Biochemist: The target is an NfeD-like C-terminal domain-containing protein from Cyanophyceae: MSYSNCQGKAVVEREIRPEQKGRVRFRGSWWPARCDEEIIICSGEIVEVVGRCNITLVVQPLGKQQAQEP

The starting antibody Fv is: VH: QVQLVQSGGEVKKPGASVKVSCKASGYLSTDSAISWVRQAPGQGLEWMGWILVKDGSTKYAQKVQGRVSMTIDTHTSTANMELRSLRSDDTAVYYCAKSFYDPRKGGTFLGLSVWGQGTTVTVSS VL: DVVMTQSPLSLPVTLGQPASISCRSSQSLVDSNGNILLSWFQQRPGQSPRRLIYKVSNRSSGVPDRFSGSGSGTDFTLKISRVEAEDVGVYYCMQVLQPPWTFGGGTKVEIK

The predicted pose of the binder on its target:
């Protein structure tokens, strides 16, 4: 663990795909980002930052029950 | 990560039908397919078909074509598989499993990344 | 149908030693984009299958790095660099290039 401030919400700038890092805006800066779930997260979506590996943020869909629309 | 929880085991007579449900907890994106795979006692794995979350389209293995129906209810995030005209050789554990489906690359699949706990169906006279 | 052939059928191993499982497909598993659509699964006794590897060599999230996959076109290998007690189970390869999706017959890994 190299730092304490890797949690919070971010906005996807370049979409995140399986095996393809995207980019998010997090706390005023751009970060490479990946999601370990096999899904596509589109540009403009809000995600939860749940960790970091080197310079890459690990994100997941925000509010899993809320993110699933009927 | 999504979890798949299946309905309980069933005992059926030959000629009957069985319906196995598979409920997704968490996020089930439209870029997913739900497959059904069965495993007879002491045997390997046999793919039965998939259903696409996006539009409900299906593909069935030839071996079960005509006897199987797969559906998905997006309001409850529940996939169902019905197998009709049961025979004793349909005795198996039935699994649902999720696959990523990339619609932009001609529907490329990455395999079955998440599996349900399995549902034992026993067909005996 | 694409036939998937695994060898060996049974693989007794000593704890801490490597294990290697072979899988061969009856036709190329390369799609029009150059992806090789071969996955590996582990089924521990009494449990559901768990995906270990997809697209030949990509480990699924949470899979230990002692598992690795390799291969090309029709010949594939799953390796466990140092077998642990929890690695006991049946291992399956599977192609997802074309329906019906087909599995290999399985390789039972057990500790001798």
């Amino acid at each position: 663990m190299s730092y304490s401030n890797c949690q919070g919400k971010a906005v996807v700038e370049r979409e995140i795909r399986p095996e393809q890092k995207g980019r998010v805006r997090f706390r005023g800066s751009w970060w490479p980002a990946r999601c370990d779930e096999e899904i596509i997260i589109c540009s403009g979506e809000i995600v939860e930052v749940v960790g970091r590996c080197n310079i890459t943020l690990v994100v997941q869909p925000l509010g899993k029950q809320q993110a699933q629309e009927p | 990560q999504v979890q798949l929880v299946q309905s309980g085991g069933e005992v059926k007579k030959p000629g009957a039908s069985v319906k196995v449900s598979c409920k997704a907890s968490g996020y089930l994106s439209t870029d997913s397919a739900i497959s059904w795979v069965r495993q007879a006692p002491g045997q390997g794995l046999e793919w039965m078909g998939w259903i696409l979350v996006k539009d409900g389209s299906t593909k069935y293995a030839q071996k079960v074509q005509g006897r199987v129906s797969m559906t998905i209810d997006t309001h409850t995030s529940t996939a169902n598989m019905e197998l009709r005209s049961l025979r004793s050789d349909d005795t198996a554990v039935y699994y649902c499993a999720k696959s990523f489906y990339d619609p932009r690359k001609g529907g490329t699949f990455l395999g079955l990344s998440v599996w349900g706990q399995g549902t034992t169906v026993t067909v005996s006279s | 149908d694409v036939v998937m052939t695994q060898s060996p059928l049974s693989l007794p191993v000593t704890l801490g030693q490597p294990a290697s499982i072979s899988c061969r497909s009856s036709q190329s598993l390369v799609d029009s984009n150059g992806n090789i659509l071969l996955s590996w699964f582990q089924q521990r006794p009494g449990q559901s299958p768990r995906r270990l590897i997809y697209k030949v060599s990509n480990r699924s999230s949470g899979v230990p790095d002692r598992f690795s996959g390799s291969g090309s076109g029709t010949d594939f290998t799953l390796k466990i660099s140092r077998v642990e007690a929890e690695d006991v189970g049946v291992y399956y390869c599977m192609q997802v290039l074309q329906p019906p999706w087909t599995f290999g017959g399985g390789t039972k890994v057990e500790i001798k």

Structural biologist: Every structure and binding outcome we discuss is a computational prediction, not an assay result.

Biochemist: Numbering sequentially along heavy (H:) and light (L:) chains, with target residues unprefixed, does binding rise after H:F100R/H:D102A?

Structural biologist: No, predicted binding falls. In CDR-H3, H:F100 rests against P18, E38, I39 and I40, while H:D102 forms a salt bridge with R17. The candidate cannot be placed reliably; charging a largely hydrophobic contact and removing the bridge could both hurt.

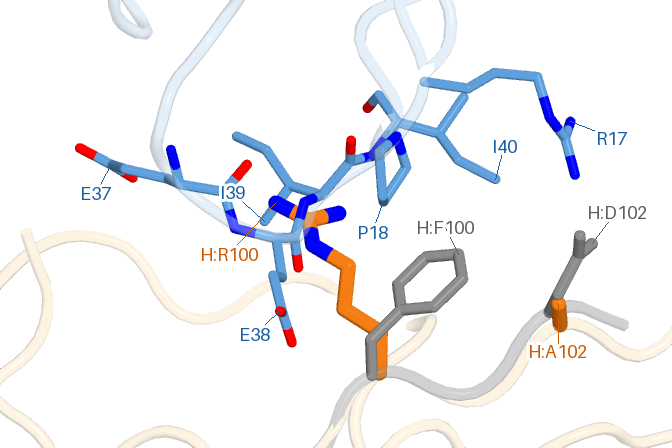
H:F100R/H:D102A overlaid on the earlier pose near R17, P18 and I40, with old side chains gray, new ones orange and target residues blue. Each close-up shows one of several predicted models, with close polar atoms joined by dashes; the discussion ignores those that don't recur across predictions.

Biochemist: What is the binding consequence of H:G26D/H:S29T/H:L110F/H:S113M?

Structural biologist: Reduced binding is predicted. Originally H:S29 meets I39, and H:L110 meets P18 and E38. No dependable pose emerges, so the contacts cannot single out a cause.

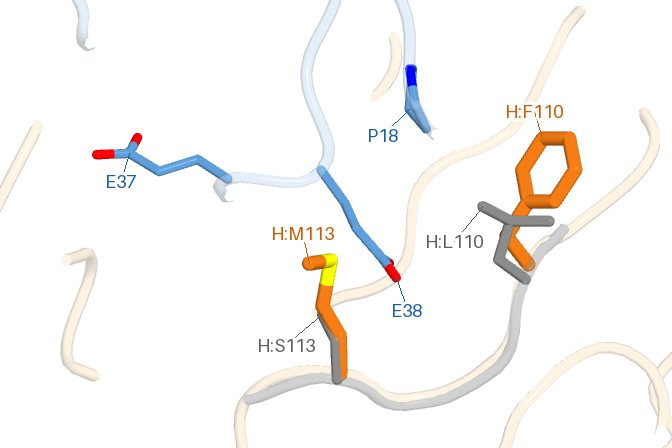
H:L110F/H:S113M overlaid on the earlier pose beside P18, E37 and E38.

Biochemist: Does H:T30K/H:S113N gain affinity?

Structural biologist: Yes, predicted affinity improves, and this becomes the working design. H:N113 settles against E38, which serine only grazed. H:K30 brushes A67, Q68 and E69, where threonine had no stable partner, though H:Y27 loses K64. Longer reach at either position may help.

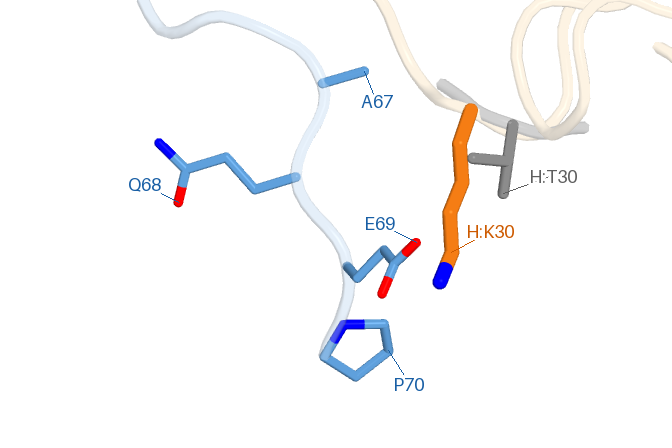
H:T30K with target residues A67 through P70.

Biochemist: Does binding rise with H:L28V/H:S29L/H:L110V/H:N113S?

Structural biologist: No, it falls steeply in the prediction. This replaces H:S29 against I39, H:L110 against P18 and H:N113 against E38. Shorter side chains at the latter two positions may lose their reach, but the new pose is too uncertain to tell.

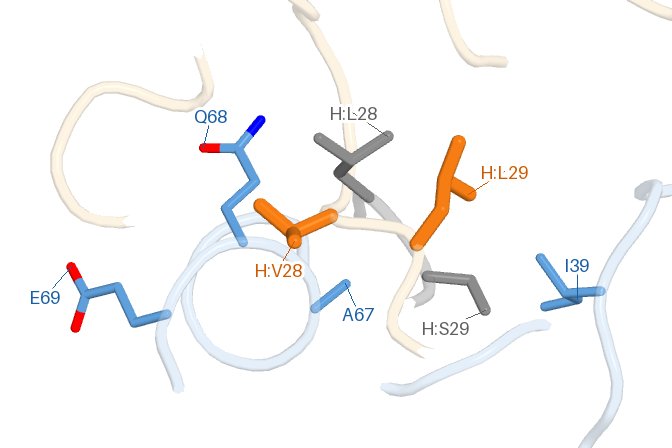
H:L28V/H:S29L with I39, A67, Q68 and E69.

Biochemist: How does H:G26R/H:Y27F/H:R104K/L:Y54I affect binding?

Structural biologist: Predicted binding is essentially unaltered, so the working design stays. In a shifted pose, H:R26 gains a salt bridge to E37, and hydrogen bonds form from H:D31 to the I40 backbone and L:N58 to E19. However, H:F27 loses I39, P61 and Q65, H:K104 loses the E15 bridge, and L:I54 loses the E19 hydrogen bond. Gains and losses may cancel.

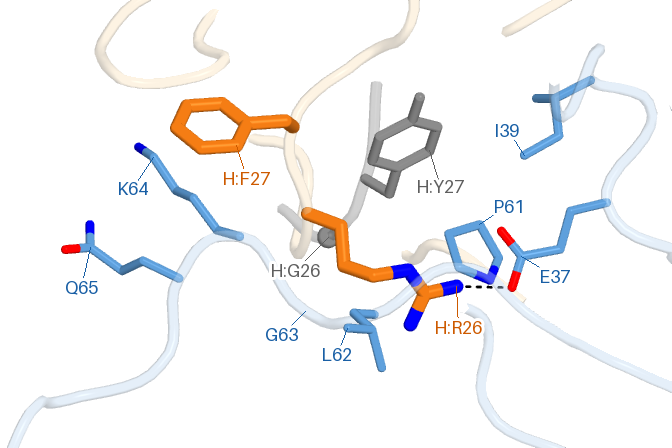
H:G26R/H:Y27F with E37, I39 and P61 through Q65.

Biochemist: Is H:F100V/H:D102S/L:Y54F/L:S61R a gain in affinity?

Structural biologist: No, it reduces predicted affinity and leaves no trustworthy pose. It shrinks the side chain facing P18, I39 and I40, removes the charge paired with R17, and deletes a hydroxyl near E19. Any of these could matter.

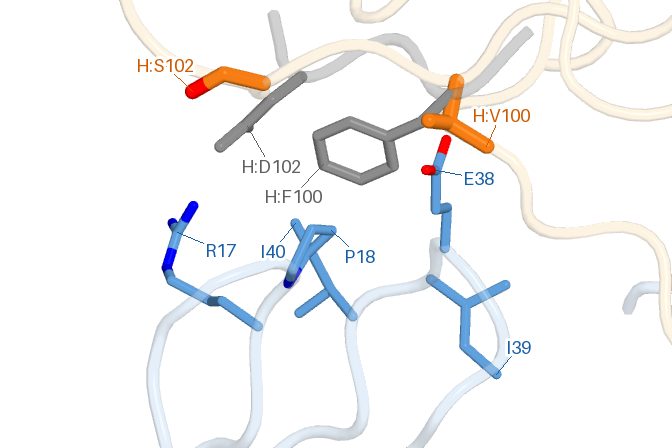
H:F100V/H:D102S overlaid on the earlier pose near R17, P18 and E38 through I40.

Biochemist: Does binding rise after H:G26Q/H:S29G/H:D31H/H:L110R?

Structural biologist: Yes, modelled binding rises, and all four changes carry forward. Where leucine touched P18, H:R110 forms salt bridges with E19 and E38, plausibly suiting this acidic patch. In CDR-H1, H:Q26 adds a hydrogen bond to E37 and contact with P61, while H:H31 leans more fully on I40.

The pose moves, pairing the backbones of H:S25 with K64 and H:Y27 with L62. In exchange, H:G29 only skims I39, H:Y27 leaves I39 and P61, and L:Y54 loses its E19 hydrogen bond. No single change can take the credit.

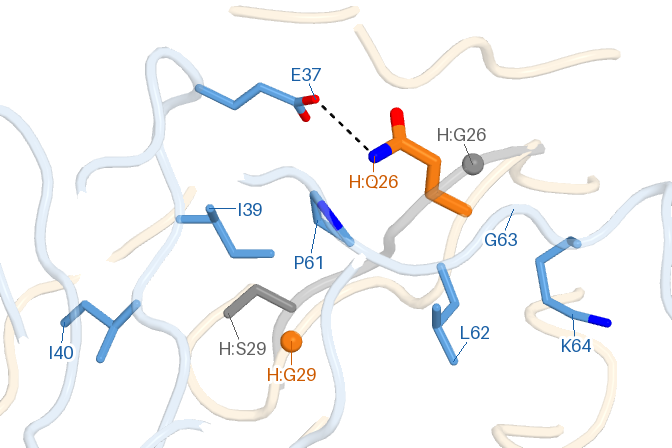
H:G26Q/H:S29G near E37, I39 and P61 through K64, with the earlier binder overlaid on the candidate's pose.

Biochemist: What does H:L100 do for binding, in the single change H:F100L?

Structural biologist: Enhanced binding is predicted, making this the working design. Leucine keeps phenylalanine's partners, P18, E38, I39 and I40, and H:R110 now also lies against E38. The smaller hydrophobic side chain may let its neighbours settle closer.

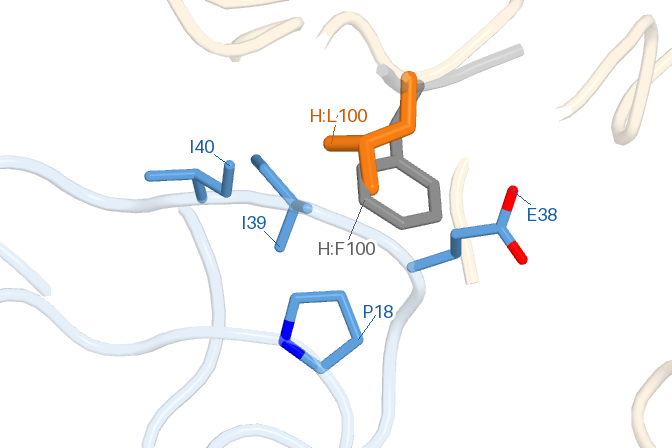
H:F100L among P18, E38, I39 and I40.

Biochemist: Does H:K30T/H:R104Y/H:R110T/H:N113A improve affinity?

Structural biologist: No, predicted affinity drops sharply. H:T110 offers a hydrogen bond to E38 in place of the E19 and E38 salt bridges. Contacts also fade between H:A113 and E38, H:T30 and C42, and H:Y104 and R17. The lost bridges are a likely cause, though not isolated here.

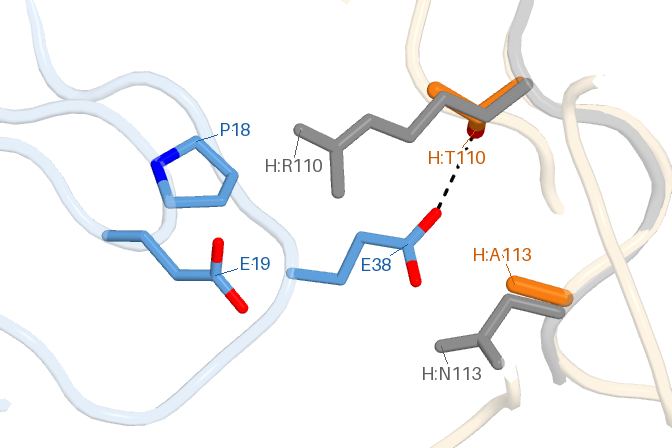
H:R110T/H:N113A with P18, E19 and E38.

Biochemist: Does binding rise with H:R104Y/H:K105E?

Structural biologist: No, predicted binding stays about level. H:R104 sits close to the similarly charged R17; tyrosine keeps that contact without the charge and hydrogen-bonds to E15. Neither H:K105 nor H:E105 has a lasting partner. The apparently friendlier chemistry brings no clear benefit.

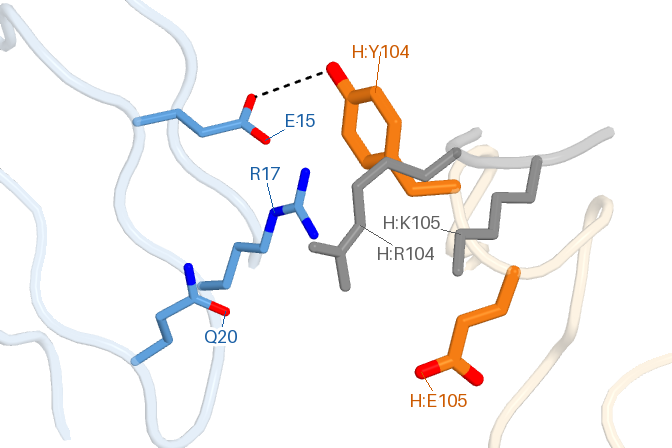
H:R104Y/H:K105E with E15, R17 and Q20.

Biochemist: What is the consequence of H:H31D/H:D102W?

Structural biologist: Greatly reduced binding is predicted, with no reliable placement. Both original residues touch I40, and H:D102 pairs with R17. Tryptophan removes that charge and adds bulk. Alanine and serine there also accompanied losses, suggesting aspartate matters, although each came with other changes.

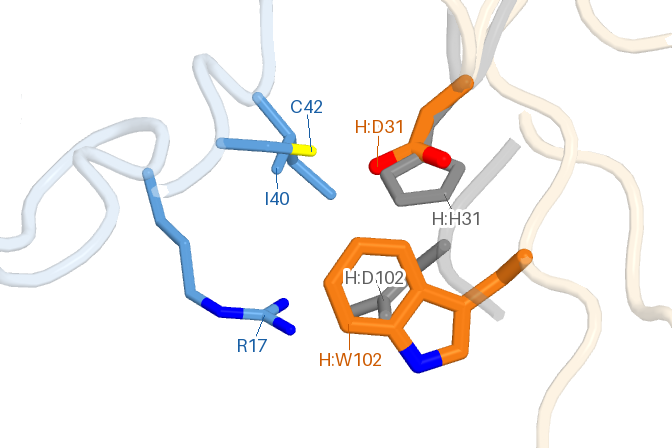
H:H31D/H:D102W overlaid on the earlier pose near R17, I40 and C42.

Biochemist: Does H:G29W/L:Y54D gain affinity?

Structural biologist: No, computed affinity is much lower. Tryptophan reaches I39, E45 and P61, but the binder shifts, breaking the H:S25–K64 and H:Y27–E45 hydrogen bonds and the H:Q26–P61 contact. Its bulk may displace the loop. L:D54 loses tyrosine's faint contacts with E19 and E38, which may repel it.

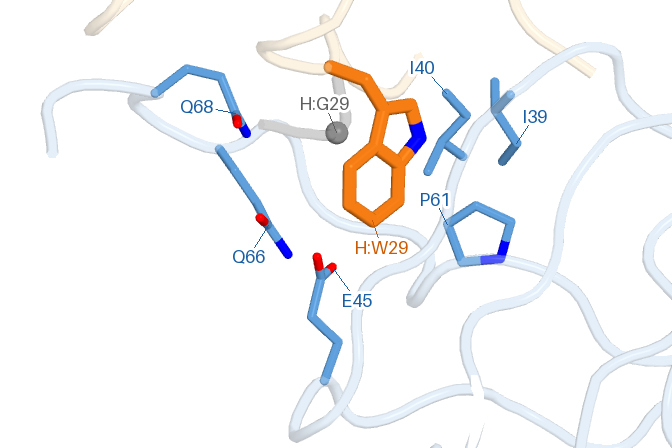
H:G29W with I39, I40, E45 and P61.

Biochemist: Does binding rise after H:Y101R?

Structural biologist: No, it stays roughly flat in the prediction. Either side chain only grazes I40, suggesting a peripheral position, although H:D102 loses its own I40 contact.

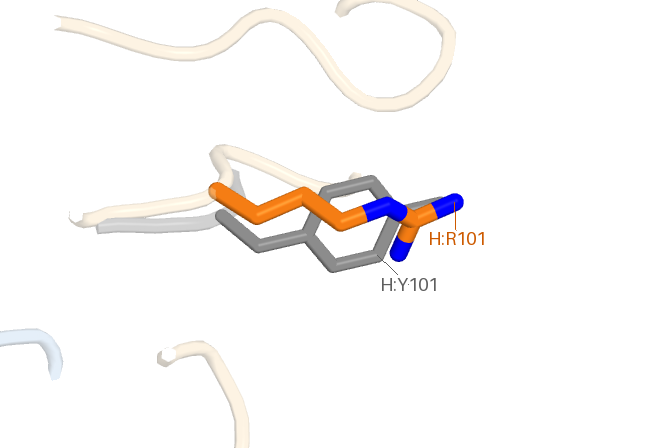
H:Y101R, with no target residue near enough to draw.

Biochemist: How does H:R104Y alone affect binding?

Structural biologist: Predicted binding is about the same, so arginine stays. Tyrosine again hydrogen-bonds to E15 and removes the like-charge pairing with R17. Perhaps these interactions are too exposed to water to count for much.

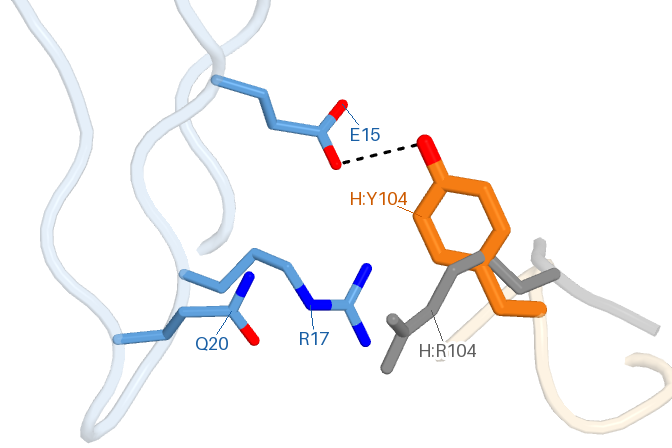
H:R104Y beside E15, R17 and Q20.

Biochemist: Is H:Q26G/H:L100F/H:R104Y/H:N113S a gain in affinity?

Structural biologist: No, predicted affinity falls a long way. H:G26 loses E37 and P61, H:S113 scarcely reaches E38, and the shifted pose breaks the backbone pairing with L62 and K64. H:F100 keeps its partners but reverses a favorable change. New contacts, including hydrogen bonds from H:Y104 to E15 and L:Y54 to E19, apparently cannot compensate.

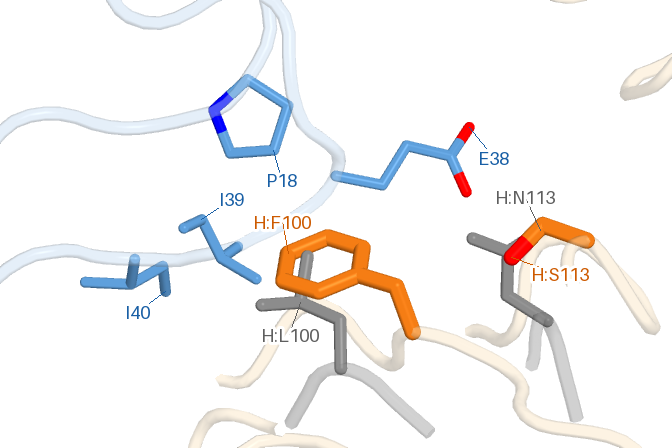
H:L100F/H:N113S with P18, E38, I39 and I40.

Biochemist: Does binding rise with H:Y27N/H:L28Y/H:H31S/H:R104D?

Structural biologist: No, modelled binding falls. H:N27 keeps the L62 backbone bond and adds a hydrogen bond to K64, but gives up tyrosine's hold on E45 and P61. H:D104 loses R17 despite its opposite charge. H:Y28 still skims I39 and H:S31 still meets I40, so the lost contacts seem the likelier explanation.

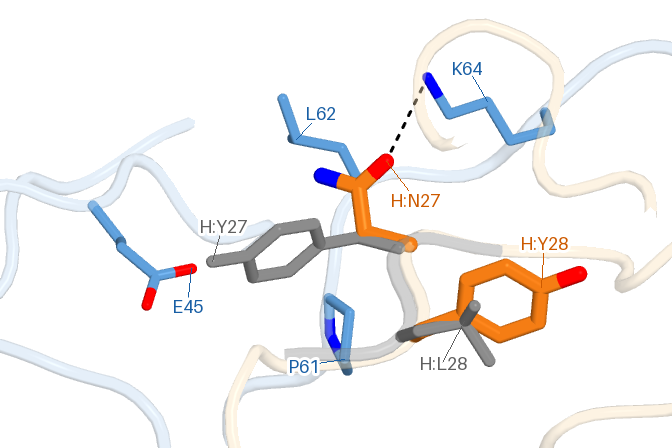
H:Y27N/H:L28Y with E45, P61, L62 and K64.

Biochemist: Which design comes out best overall?

Structural biologist: The one carrying H:G26Q/H:S29G/H:T30K/H:D31H/H:F100L/H:L110R/H:S113N. Its predicted binding is far better than the starting design's, with moderate confidence in the interface: VH: QVQLVQSGGEVKKPGASVKVSCKASQYLGKHSAISWVRQAPGQGLEWMGWILVKDGSTKYAQKVQGRVSMTIDTHTSTANMELRSLRSDDTAVYYCAKSLYDPRKGGTFRGLNVWGQGTTVTVSS VL: DVVMTQSPLSLPVTLGQPASISCRSSQSLVDSNGNILLSWFQQRPGQSPRRLIYKVSNRSSGVPDRFSGSGSGTDFTLKISRVEAEDVGVYYCMQVLQPPWTFGGGTKVEIK

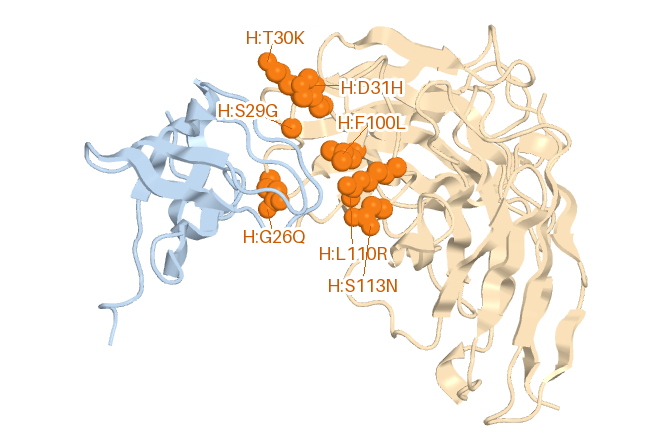
The whole final complex, with the target pale blue, the binder pale orange and side chains that differ from the start as orange spheres.

Biochemist: What does this target want from a binder?

Structural biologist: The predictions favor a hydrophobic centre flanked by complementary charges. H:L100 covers P18, E38, I39 and I40; leucine over phenylalanine is the only gain traced to a single change. Around it, they favor acidic H:D102 against R17, basic H:R110 against E19 and E38, and polar H:N113 beside E38, which L:R51 and H:K98 also engage.

In CDR-H1, they favor the H:Q26 amide at E37, the H:Y27 ring and hydroxyl at P61 and E45, H:K30 against C42 and H:H31 against I40. A small H:G29 may accommodate the neighbouring backbone pairing with L62 and K64.

Judging from combined changes, they disfavor bulk replacing H:G29, arginine or valine replacing H:L100, an acid replacing L:Y54, and losing the charge of H:D102 or H:R110. The replacements tried at H:Y101 and H:R104 offer no clear predicted gain, even when they add a hydrogen bond.